Shaping a nanobody against holo-[acyl-carrier-protein] synthase

The target, from Buchnera aphidicola subsp. Acyrthosiphon pisum: MSIIGIGIDFVEILRIKNIFLKYGDKFARKILSTEEWKKYILIDDSISFLAKKFVAKEAASKALGTGINHQITFNQLEFYKNKSGKPKLRFLKHALKKSKEIQCKSIHVSISDQKLYAYALVILEN

The starting nanobody: EVQLVESGGGVVQPGGSLRLSCAASGFAISIRIMYWYRQAAGIERELIASISARGSPIYVDSVKGRFTISRDNSENTMYLQMNSLRAEDTGLYYCTATLGYGEDVDNEDDYTYWGQGTLVTVSS

This is the structural model for those sequences.
């Protein structure tokens, strides 16, 4: 087993708040998968939720080696929590195809936020 | 059928107050993020406040401390209490929600519902 991709990123939470205040649900619909949207409409802290998803998806796209582009979009990088509350990532559609091309078999995720910033680390292994 | 109906707009002097209502039908407001937008003459609609499904509000800086968004789930109605009104608050006020799920983000507008708006005029 070896590491085949690493992505790390951070984002200023105020930047996400400003985007949300300008675009509202248009921003959220652009970055969230269908399953993430279902949780988003029930969550209390919309800005923190969006910031964590945004930065985690940027980190995931870097780990894939693609960045976000017209084929690998935010909604294809679906984050969820397992029963113990651990963050997990699943790839959808074109992102799934790309993960198979690089022979990704294990995904490790860490997501954190503070008052000012959200952070994410994504590691892919074969 | 989904409908959003705003009411409570009117003419008020600077420093005055108004309470806007947004009556929703066809869906429960308790399971969605709800929004207030305003549109002044000649400019694009701007988001001014939102309220989460659990009741947590977010405001733009220009209204924070003066406006309060709230809702009554039993009446399926969202409110905007506007205090200390200023001339720049003049505009057409809309409530809105996005309902439904889809992977086609380019068609997001097909899932967004708007009321007809209620006019607020702040003049001396």
């Amino acid at each position: 087993m070896s590491i085949i991709g690493i992505g790390i990123d951070f984002v200023e939470i105020l930047r996400i708040k400003n985007i949300f205040l300008k675009y509202g649900d248009k921003f959220a619909r652009k970055i969230l998968s269908t399953e993430e949207w279902k949780k988003y409409i029930l969550i209390d802290d919309s800005i923190s939720f969006l910031a964590k998803k945004f930065v985690a998806k940027e980190a995931a796209s870097k780990a894939l080696g693609t960045g976000i582009n017209h084929q690998i979009t935010f909604n294809q990088l679906e984050f969820y929590k397992n029963k113990s509350g651990k963050p997990k990532l699943r790839f959808l559609k074109h992102a799934l195809k790309k993960s198979k091309e690089i022979q990704c078999k294990s995904i490790h995720v860490s997501i954190s936020d503070q008052k000012l910033y959200a952070y994410a680390l994504v590691i892919l292994e074969n | 059928e989904v409908q959003l109906v705003e009411s409570g707009g009117g003419v008020v002097q600077p420093g005055g107050s108004l309470r806007l209502s947004c009556a929703a039908s066809g869906f429960a407001i308790s399971i969605r993020i709800m929004y207030w937008y305003r549109q002044a003459a000649g400019i694009e609609r701007e988001l001014i406040a939102s309220i989460s499904a659990r009741g947590s509000p977010i405001y733009v800086d220009s209204v924070k401390g003066r406006f309060t968004i709230s809702r009554d789930n039993s009446e399926n109605t969202m409110y905007l209490q506007m205090n200390s009104l200023r001339a720049e608050d003049t505009g057409l006020y809309y409530c809105t929600a996005t309902l439904g799920y889809g992977e086609d983000v380019d068609n997001e507008d097909d899932y967004t519902y708007w009321g007809q708006g209620t006019l607020v005029t702040v003049s001396s």

The site was mostly helical. The nanobody's CDR1 and CDR2 loops and nearby framework covered a hydrophobic patch, including target Phe20, Leu21, Tyr40, Ile41 and Leu42, and hydrogen-bonded to target Asp25 and Asp44. CDR3 lay across target Lys26, Arg29, Thr34, Trp37 and Lys38. Numbering runs sequentially along each chain. All structures and outcomes here were predicted by a structural model and, though plausible, have not been checked by experiment.

1. Tyr35Leu/Arg54Asn replaced a CDR1 tyrosine that touched target Phe20 and hydrogen-bonded to Asp25, and a CDR2 arginine resting against target Asp44. Predicted affinity fell sharply, and the starting sequence remained the working design. The model could not place this variant reliably. Leucine cannot make tyrosine's hydrogen bond, a plausible cause, though neither replacement was tried alone.

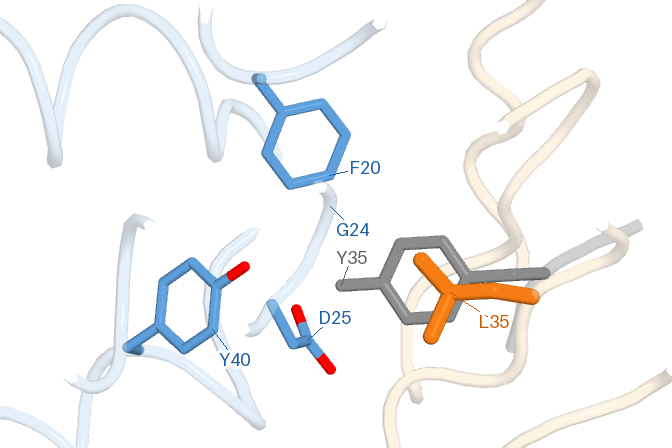
Tyr35Leu near target Phe20, Asp25 and Tyr40, with the old side chain gray, the new one orange and target residues blue. Dashes in these pictures mark polar contacts in a single prediction; a bond that most other predictions lack is treated as absent in the text.

2. Gly102Pro changed a CDR3 glycine that only grazed target Arg29. Predicted binding improved, and this became the working design. The proline settled against target Thr34 and Trp37. Its ring probably supplied nonpolar surface that glycine lacks, and may also have stiffened the loop.

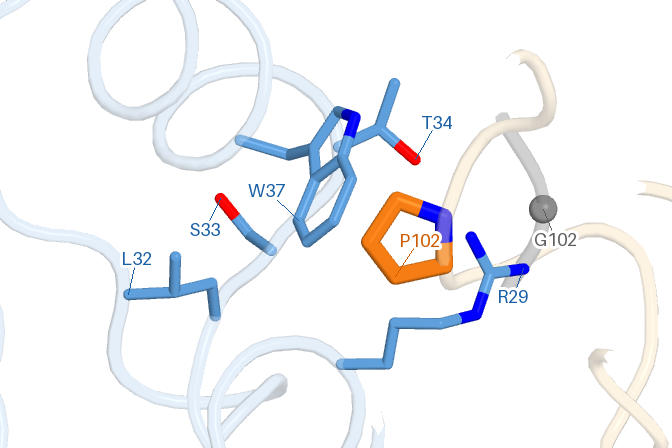
Gly102Pro with target Arg29, Thr34 and Trp37.

3. Thr98Ser/Asp104Asn altered two CDR3 residues: the threonine hydrogen-bonded to target Asp25 and touched Arg29, while the aspartate had no lasting contact. The result was a large predicted gain, and both were kept. Ser98 met target Trp37, Asn104 stayed free, and a backbone hydrogen bond to target Arg29 moved from binder Tyr101 to Leu99. Removing threonine's methyl group may have let the loop settle differently.

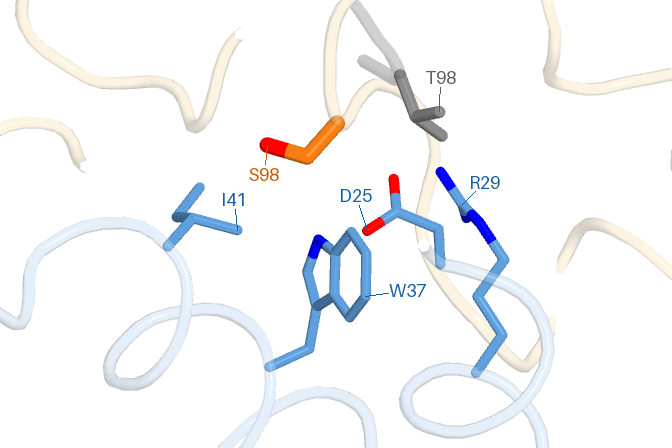
Thr98Ser among target Asp25, Arg29, Trp37 and Ile41.

4. Ile31Trp/Ser50Val enlarged a CDR1 residue touching target Leu42 and a CDR2 residue touching target Phe20. Predicted binding was essentially unchanged, and neither was kept. Trp31 merely brushed target Ile41 and Leu42. Val50 still met target Phe20, but binder Tyr35 and Ile58 lost that contact, perhaps cancelling any benefit from a more hydrophobic side chain.

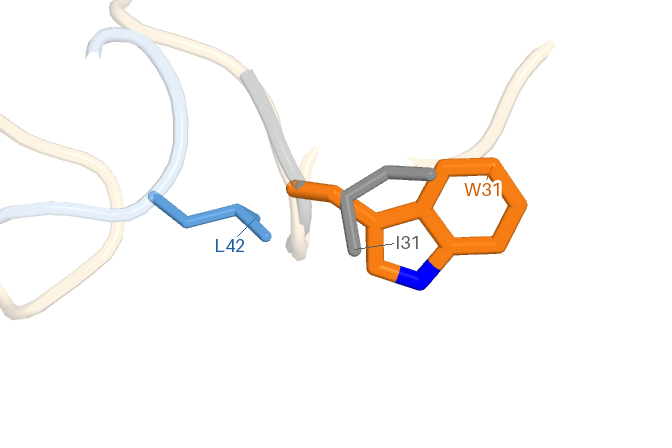
Ile31Trp beside target Leu42.

5. Ala53Leu/Tyr111Gln replaced a CDR2 alanine at the edge of target Ile41 and Leu42, and a CDR3 tyrosine lying against target Arg29. By the model, this variant was far less likely to bind, and it was dropped. No dependable complex emerged. Leucine may have been too bulky, or the arginine may have needed an aromatic face to lie on.

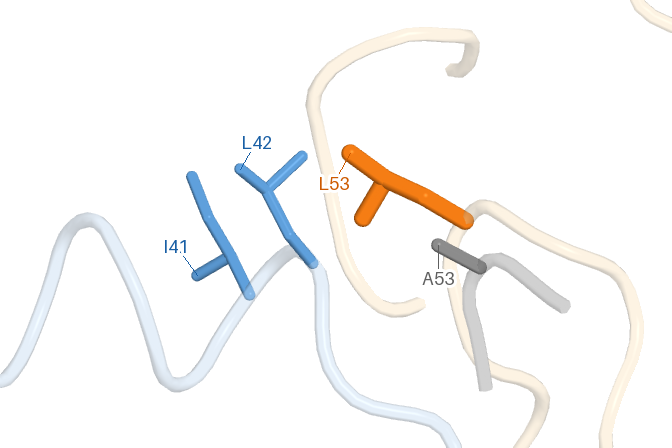
Ala53Leu next to target Ile41 and Leu42.

6. Leu99Gly/Glu108Leu, both in CDR3, changed a leucine whose backbone hydrogen-bonded to target Arg29 and a glutamate just reaching target Lys26. Predicted affinity fell, so the working design stood. Gly99 made only faint contacts, Leu108 made no steady ones, and binder Gly100 lost its backbone bond to target Trp37. Consecutive glycines may have loosened the loop, though the lost charge could also have mattered.

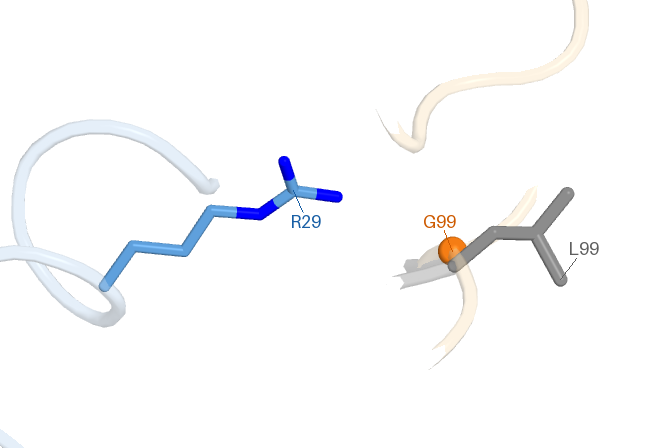
Leu99Gly beside target Arg29.

7. Arg32Trp/Tyr111Gln replaced a CDR1 arginine that skimmed target Ile41, along with the tyrosine on target Arg29. A large predicted loss ruled the pair out. Again there was no trustworthy structure. Both variants containing Tyr111Gln had fared badly, which hinted that the ring mattered, although each also added bulk elsewhere.

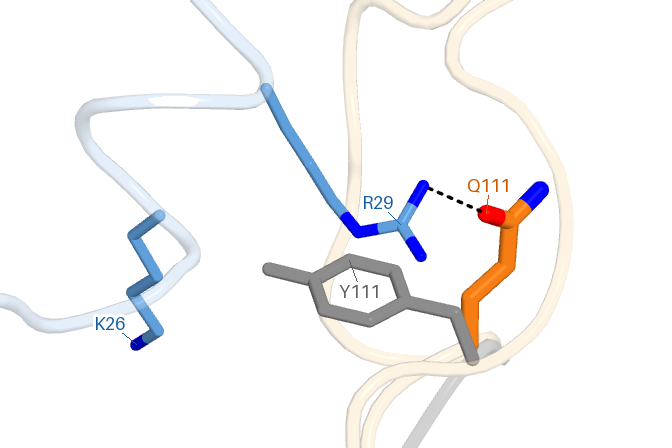
Tyr111Gln with target Lys26 and Arg29.

8. Ile31Ser put a small polar residue where CDR1 had leaned on target Leu42. Predicted affinity rose, and the serine was carried forward. It hardly reached target Ile41 and Leu42, but binder Leu99 now lay against target Arg29 and switched its backbone bond to target Trp37. The benefit may have been indirect, since the local contacts did not explain it.

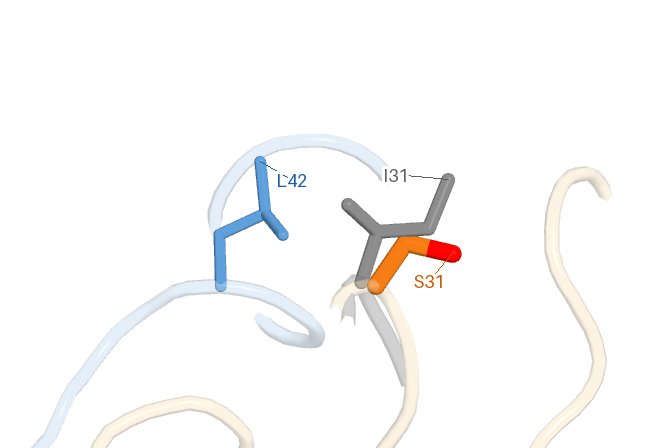
Ile31Ser beside target Leu42.

9. Ser98Lys lengthened a CDR3 residue in light contact with target Asp25, Trp37 and Ile41. Predicted binding was greatly reduced, and serine stayed. The model found no convincing arrangement. Although lysine could in principle pair with the aspartate, this spot was probably too cramped for it.

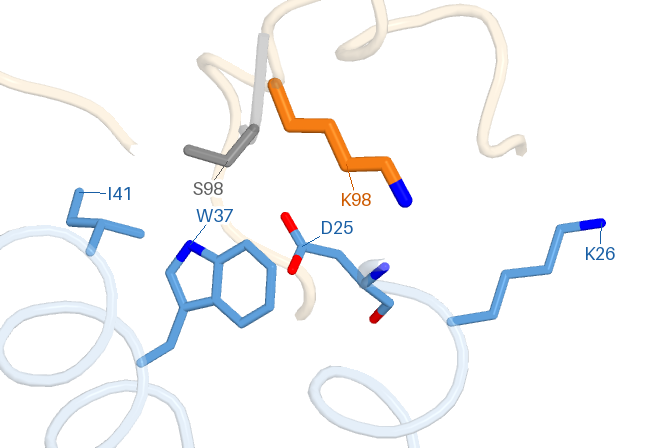
Ser98Lys among target Asp25, Lys26, Trp37 and Ile41.

10. Val105Leu added one carbon to a CDR3 side chain resting on target Arg29. Predicted affinity dropped steeply, and valine was retained. Leucine still touched the arginine, but binder Leu99 lost its hold on target Arg29 and Trp37, and binder Tyr101 left target Lys38. The different shape probably disturbed the loop, at a cost that new hydrogen bonds from binder Ser98 did not repay.

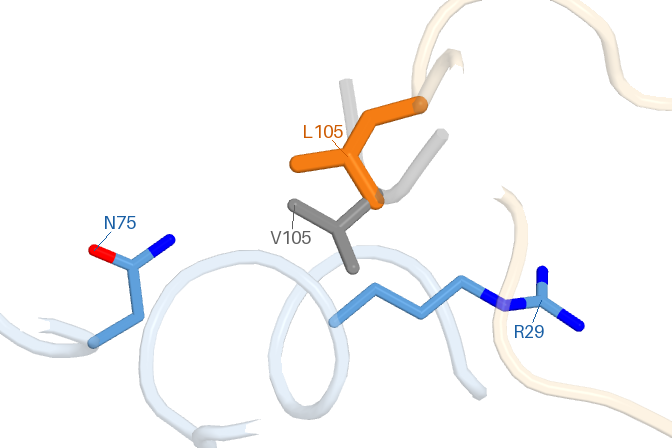
Val105Leu with target Arg29 and Asn75.

11. Leu99Tyr/Asn107Tyr brought two rings into CDR3. The leucine had touched target Arg29 and bonded through its backbone to Trp37, while the asparagine grazed that arginine. There was a slight predicted loss, and the pair was set aside. Tyr99 preserved those contacts and added a backbone bond to target Asp25, and Tyr107 met target Arg29 and Lys30. Binder Ala53 and Pro102 lost contacts, however, possibly offsetting the additions.

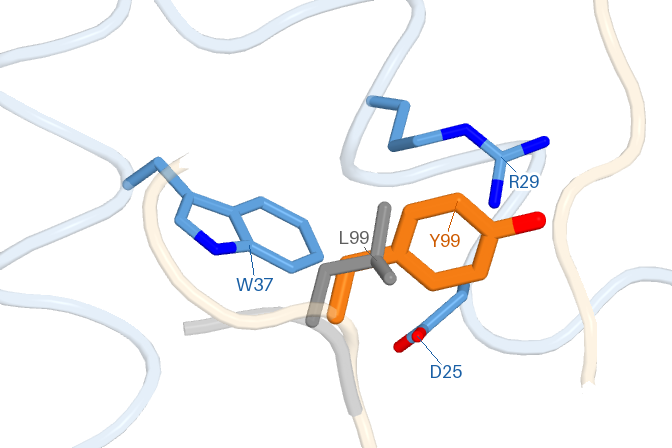
Leu99Tyr with target Asp25, Arg29 and Trp37.

12. Asn104Asp restored the original residue at a CDR3 position with no stable target contact. Predicted binding held level, so Asn104 remained. The aspartate found no partner either. This suggested that Thr98Ser had supplied most of the predicted gain in variant 3.

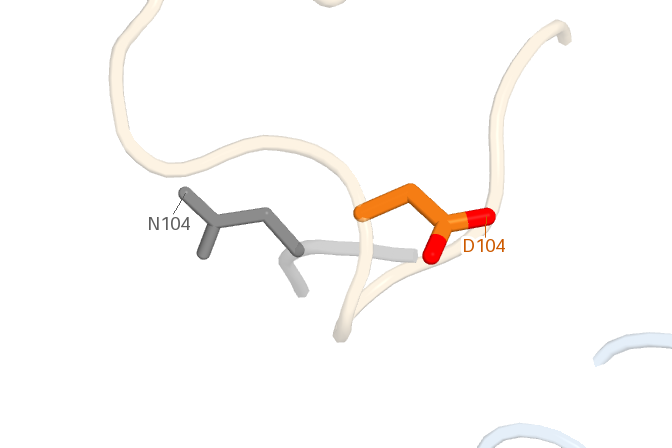
Asn104Asp, with the old binder overlaid on the new pose and no target residue near enough to draw.

13. Asn107Asp/Glu108Leu changed CDR3 neighbours that both reached target Arg29, the asparagine only faintly. The model judged this variant less likely to bind, and it was discarded. Asp107 had no steady partner, Leu108 lay against target Asp25 and Lys26, and binder Ile33, Leu47 and Ser50 lost contacts on the hydrophobic patch. Leucine may suit these charged surroundings poorly, consistent with variant 6, but it was never tried alone.

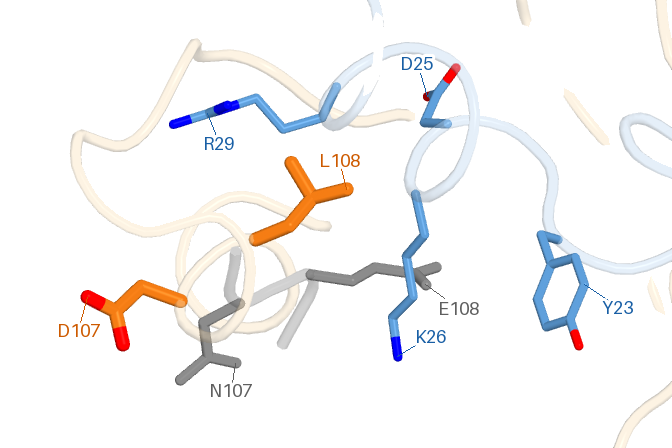
Asn107Asp/Glu108Leu near target Tyr23, Asp25, Lys26 and Arg29.

14. Ile33Trp/Asn107Ser replaced a CDR1 isoleucine nestled against target Tyr40 and Ile41, plus the asparagine near target Arg29. Predicted binding was much reduced, and neither was adopted. Without a reliable complex the cause was uncertain, but tryptophan may have overfilled the isoleucine's space.

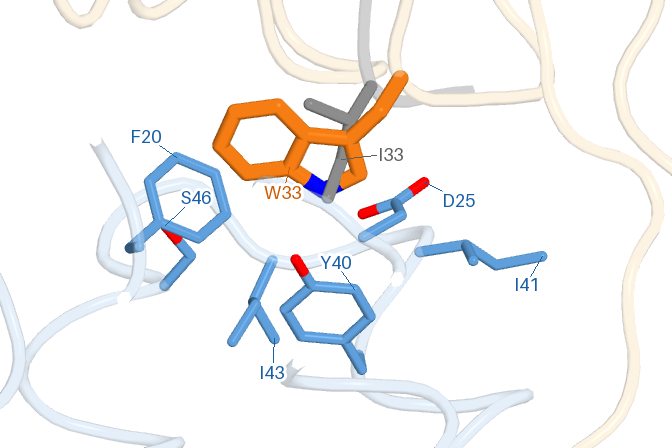
Ile33Trp among target Phe20, Asp25, Tyr40 and Ile41.

15. Asp106Glu extended a CDR3 acid that had no persistent contact with the target. Predicted affinity barely moved, and aspartate stayed. Glutamate carried the same charge and also remained unengaged, which probably explained the indifference.

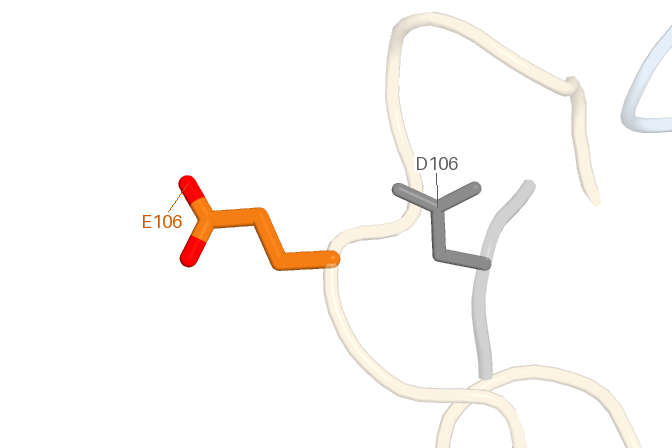
Asp106Glu, with the old binder superimposed on the new pose and no target residue within drawing range.

16. Ala97Arg placed a long, positive side chain at the base of CDR3, where alanine just reached target Asp25. The variant was about as likely to bind, by the model, and was not kept. Arginine's contact was equally marginal, with no salt bridge, so the opposite charges apparently never paired.

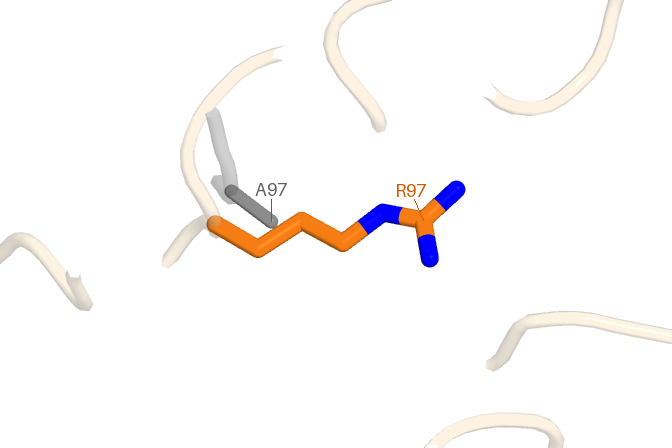
Ala97Arg, with no target residue close enough to show.

17. Ser56Arg replaced a CDR2 serine that touched and hydrogen-bonded to target Asp44. This brought a predicted gain and joined the working design. Arginine formed a salt bridge with target Asp44 and also reached Asp45. Its length and positive charge probably suited this acidic loop.

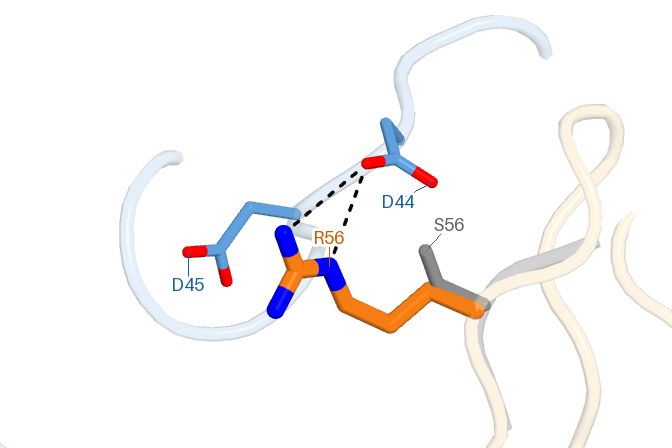
Ser56Arg with target Asp44 and Asp45.

18. Ser31Val exchanged the CDR1 serine skirting target Ile41 and Leu42 for a small hydrophobic residue. Predicted binding was about the same, and serine stayed. Valine restored fuller contact with target Leu42. As isoleucine had also made that contact without advantage, it seemed to count for little from this position.

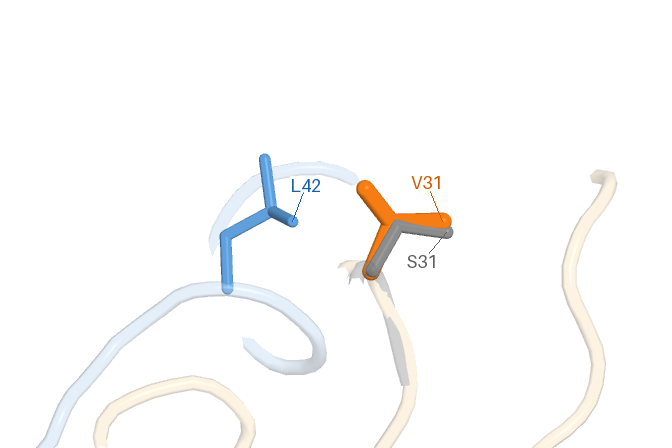
Ser31Val beside target Leu42.

The best design carried Ile31Ser/Ser56Arg/Thr98Ser/Gly102Pro/Asp104Asn, a large predicted gain over the start, and its interface was modelled with confidence. Its sequence: EVQLVESGGGVVQPGGSLRLSCAASGFAISSRIMYWYRQAAGIERELIASISARGRPIYVDSVKGRFTISRDNSENTMYLQMNSLRAEDTGLYYCTASLGYPENVDNEDDYTYWGQGTLVTVSS

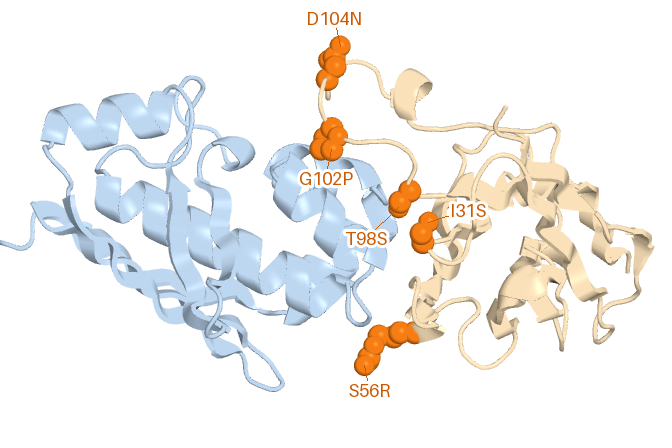
The final complex, with the target pale blue, the binder pale orange and side chains that differ from the start as orange spheres.

The predictions favored a binder that covered the target's hydrophobic patch and satisfied the acids beside it. Binder Ile33 lay on target Tyr40 and Ile41, while binder Leu47 and Ile58 covered target Phe20 and Leu21. Binder Tyr35 offered a ring to target Phe20 and a hydrogen bond to Asp25. At target Asp44, binder Ser52 supplied hydrogen bonds, and the long, positive Arg56 was preferred to serine.

In CDR3, the model favored a small serine at 98, proline at 102 and valine rather than leucine at 105. Backbone bonds from binder Leu99 and Gly100 held target Arg29 and Trp37, supported by binder Tyr101 and Tyr111, while binder Glu108 paired with target Lys26. Binder position 31 did best with serine or valine, and 104 and 106 tolerated conservative replacements. The predictions argued most directly against extra bulk at 98 and 105. Less certainly, because those replacements came in pairs, they argued against enlarging binder positions 33 and 53 or giving up its Tyr35, Glu108 and Tyr111.